Engineer: The target is a fibronectin type-III domain-containing protein from Bacillaceae: MLGNQNIQSLLPKAPTSLVASNETETSVDLDWNVTEDASGYNVYQDGEKVDTVTTNTYSVSGLITSSTYEFYVTAINDKYGTESDPSDVVNVTTL

The starting binder is a nanobody: QVQLVESGGGLVQAGGSLRLSCAASGFTFRFYLMAWFRRAPGKEREFVAYISLLGSKIEYTDSVKGRFTISRDHAKNTVSLQMNSLRPEDTAVYYCAKLAFGSRSDVDYWGQGTRVTVSA

Predicted complex (target, then binder):
Amino acid sequence: MLGNQNIQSLLPKAPTSLVASNETETSVDLDWNVTEDASGYNVYQDGEKVDTVTTNTYSVSGLITSSTYEFYVTAINDKYGTESDPSDVVNVTTL
Amino acid sequence: QVQLVESGGGLVQAGGSLRLSCAASGFTFRFYLMAWFRRAPGKEREFVAYISLLGSKIEYTDSVKGRFTISRDHAKNTVSLQMNSLRPEDTAVYYCAKLAFGSRSDVDYWGQGTRVTVSA
Repeated sequence: MLGNQNIQSLLPKAPTSLVASNETETSVDLDWNVTEDASGYNVYQDGEKVDTVTTNTYSVSGLITSSTYEFYVTAINDKYGTESDPSDVVNVTTL
Repeated sequence: QVQLVESGGGLVQAGGSLRLSCAASGFTFRFYLMAWFRRAPGKEREFVAYISLLGSKIEYTDSVKGRFTISRDHAKNTVSLQMNSLRPEDTAVYYCAKLAFGSRSDVDYWGQGTRVTVSA
């Protein structure tokens, strides 16, 4: 039982190696490394959460052409309701 | 404890310039969107500008576009607002704001404010 557990010790590690690829005028693919002890990931676009996924990839859509976006992801642990610090931020410019 | 300390306010004539600065401490600065808001006499606080984590996405309220420039410095943990071509209607107390994680609309913490007065 977790009586006096420090909440920080329940946090998943921040995801690593976030990369963007396959940029189009309106979309981009994101990939990152699987995070140990993560049950899923939150995906953030320009500081707002756009989705929660259970895999280590995400296809972003609905973007505006020739525009710059900042993406990052966090790992989540549904058992404890915790969310990691963000990954490094990637800059993406749509075609 | 989160601290946001604004400076750089003062009295300036219309057409002049001021540069506001906000020193941030007590949180991991680079993880958060930062913003400026202002409160004119007798009015509610209104959004002025925000800046994304890397500074590549920036938005301004319409009335300041082309005149104000928001920037941030991760080495110094500061957010700045360069205000050019000032007008009497820019007269307000200006507040630095730390936005809640994952939000562009929810303010987590407000600074104490710095007063800007623009005379005709």

Where do they meet?

Analyst: On strands and loops where the target's acidic D46, E48, E70, E83 and D85 accompany an aromatic and nonpolar patch of Y44, Y72, P86 and V89. The binder's CDR2 gathers around target E70, CDR3 covers the tyrosines, and CDR1 reaches P86. Numbering is sequential along each chain, not by an antibody scheme. All structures and outcomes here are a model's predictions, not measurements.

Engineer: What does L33R/K57I/F101T do? Binder L33 touches target G47, K57 pairs with target D46, and F101 rests on the tyrosine patch.

Analyst: Predicted affinity is far lower, with no reliable pose. Losing both aromatic packing and a salt bridge may be responsible.

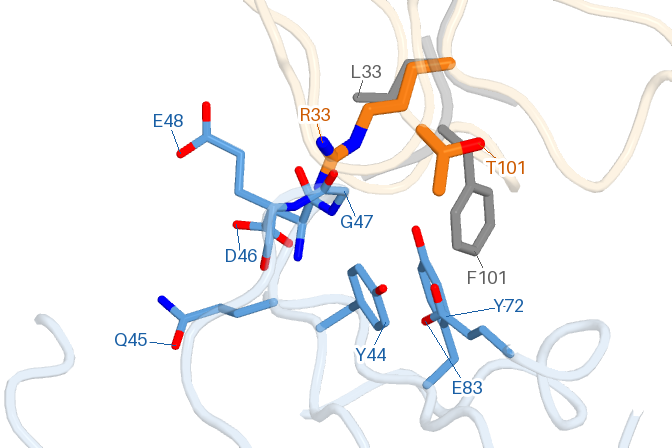
F101T and L33R overlaid on the earlier pose, with old side chains gray, new ones orange, and target residues including Y44, G47 and Y72 blue. Throughout, dashed lines are the polar contacts of just the one model drawn; the text follows the consensus of the predictions, so the two can differ.

Engineer: And S52R/S56D/K57P? Both serines hydrogen-bond to target E70, while the lysine holds target D46.

Analyst: It scores below the baseline, and its placement is uncertain. Aspartate may repel E70, and proline may distort CDR2.

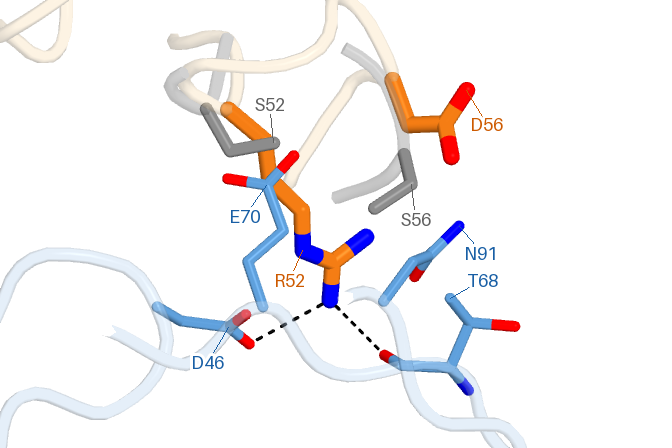
S52R and S56D near target D46, E70 and N91.

Engineer: Binder F31 lies against target D85 and P86, S52 bonds to target E70, and S103 pairs backbones with target G47. What about F31N/S52H/S103Y?

Analyst: Predicted affinity decreases sharply. No clear pose emerges, but lost packing at 31 and crowding where the serines sat are plausible causes.

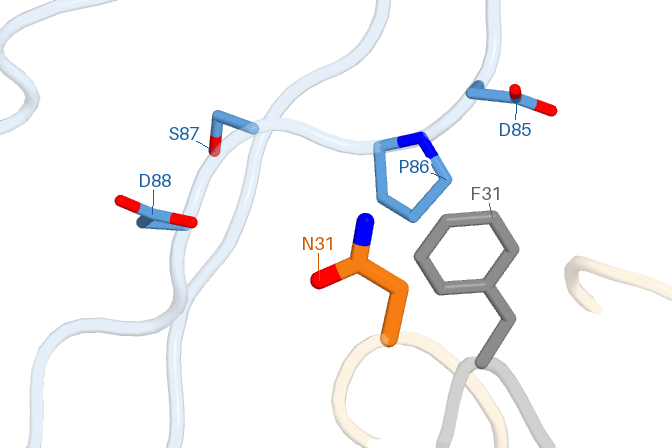
F31N beside target D85 and P86.

Engineer: What if F101R alone replaces the CDR3 ring lying on target Y44, Y72, T74 and P86?

Analyst: Predicted affinity is about the same, so the baseline stays. Arginine still touches Y44 and P86, adding a salt bridge to target E83 and a hydrogen bond to the S84 backbone. Binder G102 also pairs backbones with target G47. These polar gains seem to offset the lost ring.

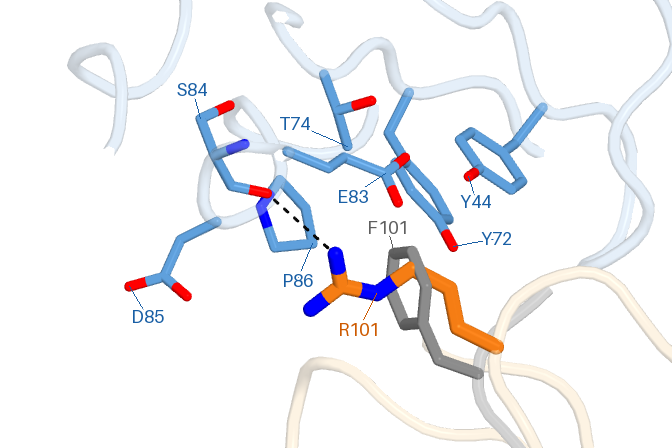
F101R among target Y44, Y72, E83 and P86.

Engineer: And K57I alone? This CDR2 lysine forms a salt bridge with target D46 and bonds to the T68 backbone.

Analyst: That is expected to reduce affinity. Isoleucine lies against target D46, T68, Y69 and E70, but here packing apparently cannot repay the lost polar bonds.

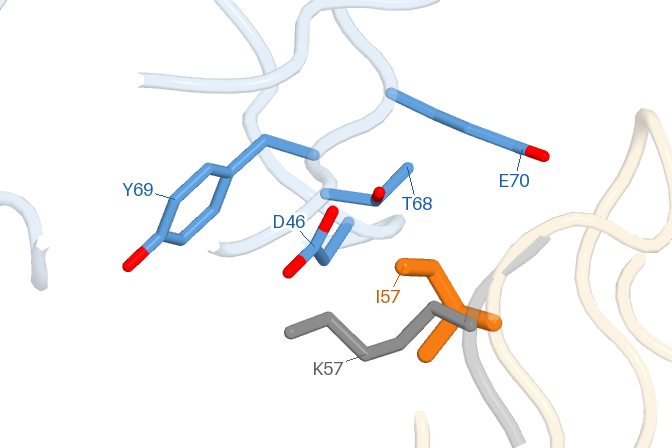
K57I beside target D46, T68, Y69 and E70.

Engineer: How does F31L/G102Y/S103F fare? The phenylalanine meets target D85 and P86, the glycine grazes target Y44 and G47 through K49, and the serine bonds to G47.

Analyst: Far below the baseline, without a dependable pose. Large rings may keep the CDR3 backbone from approaching the target.

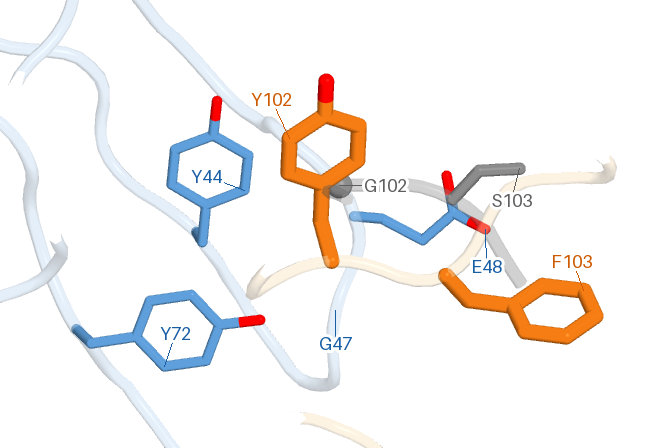
G102Y and S103F near target Y44, G47 and E48.

Engineer: Consider L53A/K57I/R104K. The leucine touches target Y72 and V89, while the lysine and arginine pair with target D46 and E48, respectively.

Analyst: Predicted affinity is much lower, and the geometry is unresolved. K57I is already unfavorable on this baseline, and alanine probably gives up hydrophobic packing too.

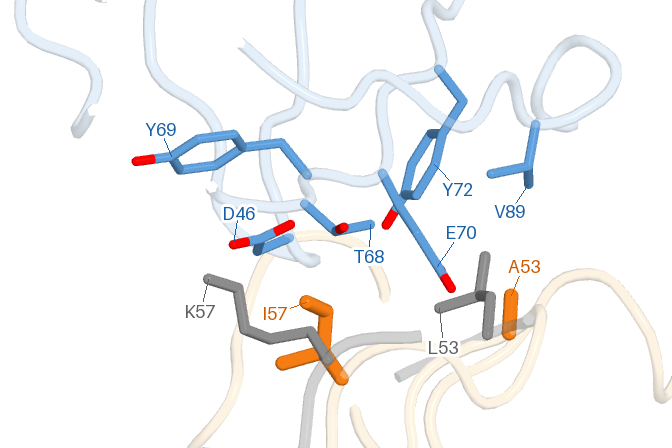
K57I and L53A near target D46, Y72 and V89.

Engineer: What does F101L do in place of the ring on the target's tyrosine patch?

Analyst: Predicted affinity decreases, with no trustworthy pose. Hydrophobicity alone seems insufficient: leucine has neither phenylalanine's flat face nor arginine's reach and charge.

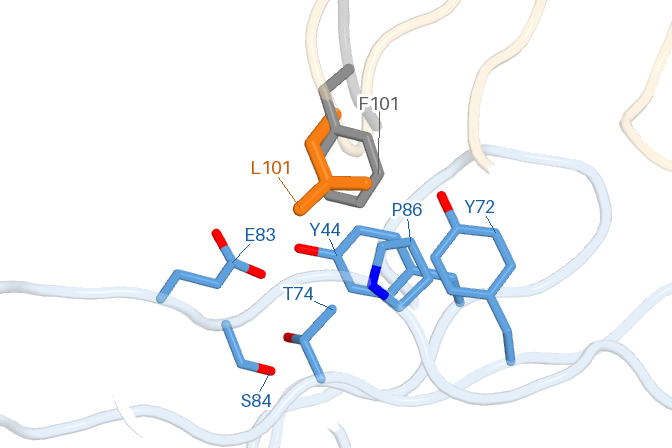
F101L among target Y44, Y72 and P86.

Engineer: And L54M/S56P/R104K? Binder L54 and S56 both offer backbone hydrogen bonds to target E70, and R104 pairs with target E48.

Analyst: The variant scores far below the baseline and cannot be placed reliably. Proline lacks the backbone NH to donate to E70, which may contribute.

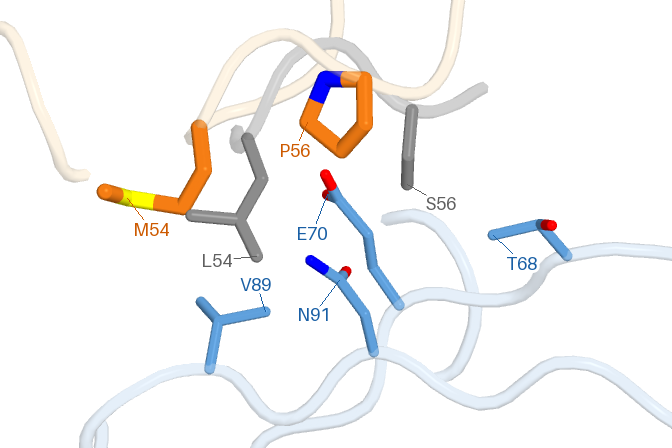
L54M and S56P near target E70, V89 and N91.

Engineer: What about F31I/S56N/R104S? In order, the old residues contact target D85 and P86, E70 and N91, and E48.

Analyst: It is expected to reduce affinity greatly. The pose is uncertain, though serine cannot replace arginine's salt bridge, and the other edits may fit poorly.

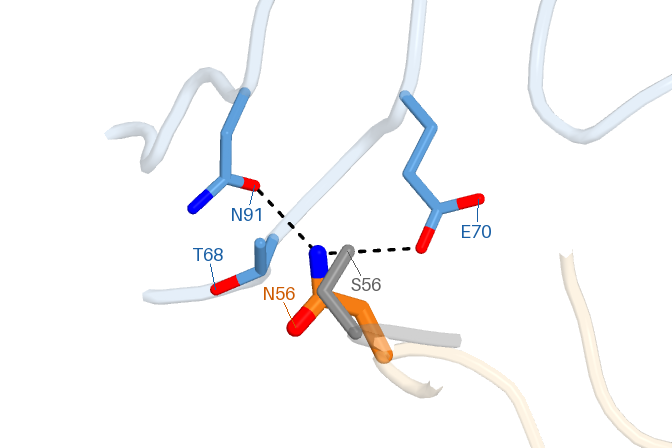
S56N beside target T68, E70 and N91.

Engineer: Take S52H/L53V/S103K, where the serines bond to target E70 and G47, and the leucine covers target Y72 and V89.

Analyst: Predicted affinity decreases steeply, leaving no convincing pose. Enlarging the serines may crowd the interface, while valine may fall short of the patch.

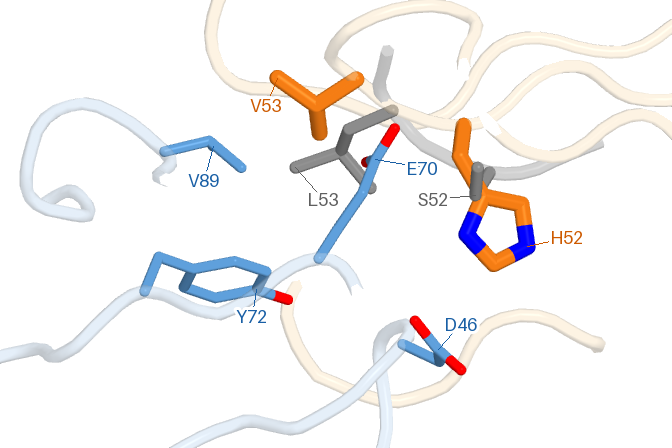
L53V and S52H near target E70, Y72 and V89.

Engineer: And L33A/Y50W/F101R? Binder L33 touches target G47, binder Y50 has no lasting contact, and F101 covers the target's tyrosines.

Analyst: Predicted affinity is higher, and this becomes the baseline. A33 has no steady contact, W50 reaches target D46, and R101 lies on target Y44, Y72 and P86, hydrogen-bonding to Y72. Since F101R alone is neutral, the other edits or the combination probably matter. Alanine might make room for tryptophan.

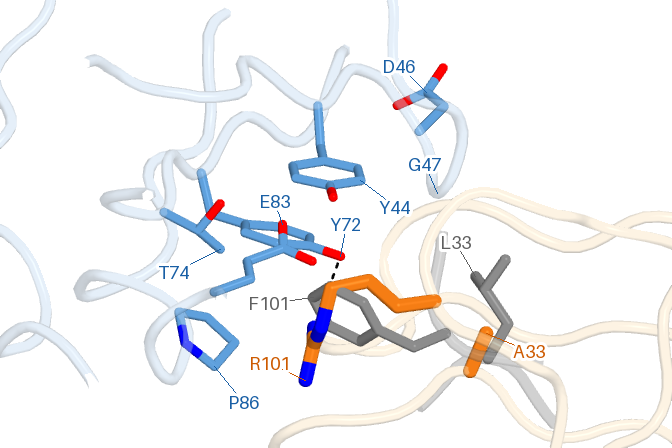
F101R and L33A near target Y44, G47 and Y72.

Engineer: From there, what does S52K do to the serine that bonds to target E70?

Analyst: The variant scores far below the baseline, with no settled pose. Despite the nearby acids, lysine may simply be too long.

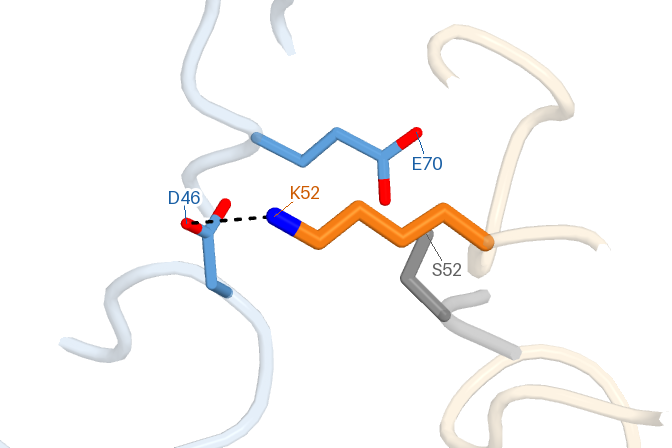
S52K near target D46 and E70.

Engineer: And L54I? This CDR2 leucine touches target E70 and V89, and its backbone bonds to E70.

Analyst: Predicted affinity increases, so the edit carries forward. Isoleucine keeps the packing, but binder positions 54 and 56 lose their backbone bonds to E70, and S56 stops packing there. The contacts do not explain the gain.

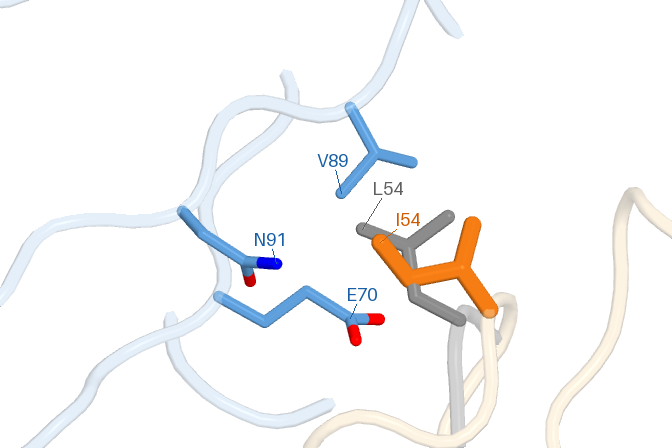
L54I beside target E70, V89 and N91.

Engineer: What about L53D/I54L/K57I? L53 covers target Y72 and V89, I54 touches target E70 and V89, and K57 pairs with target D46.

Analyst: It is expected to enhance affinity and becomes the baseline. D53 hydrogen-bonds to Y72, the restored L54 leans on that ring, and I57 touches D46 and E70. Binder R30 gains a salt bridge to target D85, and R101 engages target E83. Meanwhile, binder F31, W50 and S52 release target P86, D46 and E70, respectively. The interface seems to shift, which might explain why K57I is now accommodated, but no edit can be credited alone.

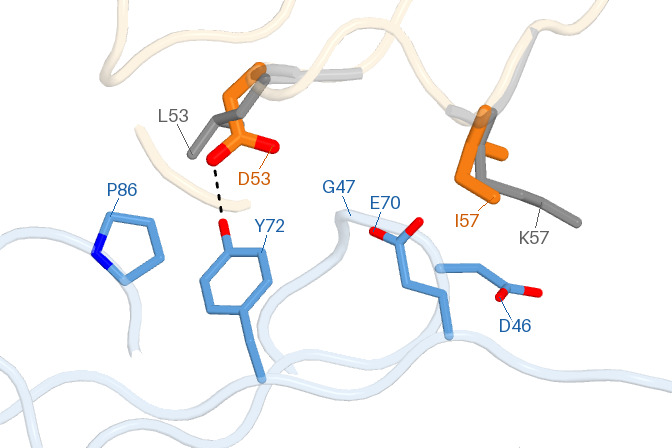
L53D and K57I near target D46, E70 and Y72, with the old binder overlaid on the new pose.

Engineer: Binder S52 now only brushes target G47. How does S52K fare here?

Analyst: Predicted affinity is again far lower, with no credible pose. With no E70 bond to lose, limited room is the likelier explanation.

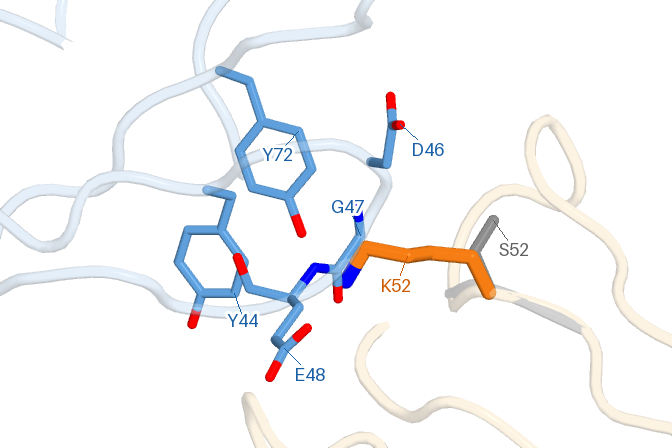
S52K overlaid on the earlier pose near target D46, G47 and Y72.

Engineer: And D53A/S56T/R101S? The aspartate bonds to target Y72, the serine to target E70, and the arginine to target E83 and S84.

Analyst: It scores far below the baseline, and its position is unclear. Alanine cannot keep the Y72 bond, nor serine the E83 salt bridge, so both losses may count.

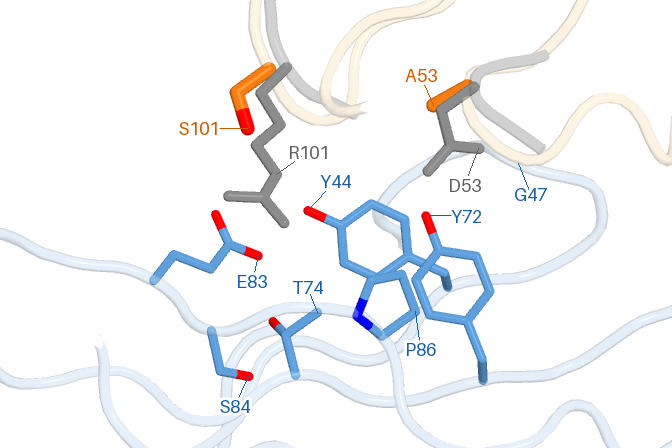
R101S and D53A overlaid on the earlier pose near target Y72, E83 and S84.

Engineer: What about D53A alone, removing the carboxylate against target Y72?

Analyst: Predicted affinity decreases greatly, with no firm pose. This isolates the aspartate and suggests that its hydrogen bond and packing anchor this arrangement.

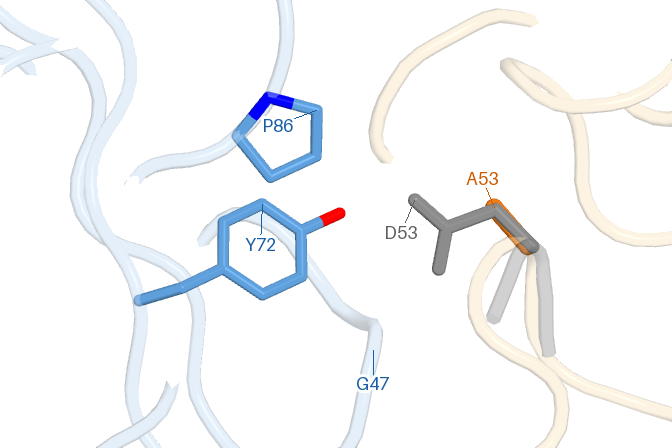
D53A overlaid on the earlier pose near target G47, Y72 and P86.

Engineer: Which design is best overall?

Analyst: The one carrying L33A/Y50W/L53D/K57I/F101R, whose predicted affinity is far above the start and whose interface is confidently modelled: QVQLVESGGGLVQAGGSLRLSCAASGFTFRFYAMAWFRRAPGKEREFVAWISDLGSIIEYTDSVKGRFTISRDHAKNTVSLQMNSLRPEDTAVYYCAKLARGSRSDVDYWGQGTRVTVSA

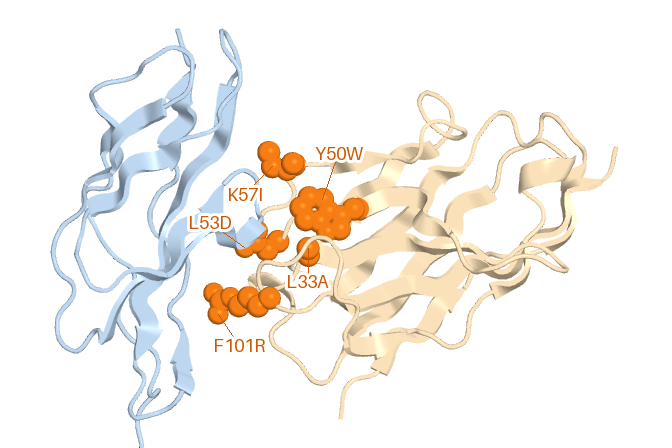
The final complex, with the target pale blue, the binder pale orange, and side chains differing from the start as orange spheres.

Engineer: What does this target want from a binder?

Analyst: The predictions favor aspartate at binder 53 and leucine at 54 against target Y72, with arginines at binder 101 and 30 pairing with target E83 and D85. Hydrophobic side chains supply packing: F31 on target D85, W50 on target G47, and I57 on target D46 and E70. Binder S56 hydrogen-bonds to E70, G102 pairs backbones with target K49, and R104 bonds to the target's D46 backbone while touching E48.

They disfavor lysine at binder 52, alanine at 53 and leucine at 101. Bulk at 102 or 103 and replacements at 31, 56 or 104 also look risky, though only from combined edits. Context matters too: isoleucine at 57 lowers predicted affinity alone, yet belongs to the best design once neighboring residues change.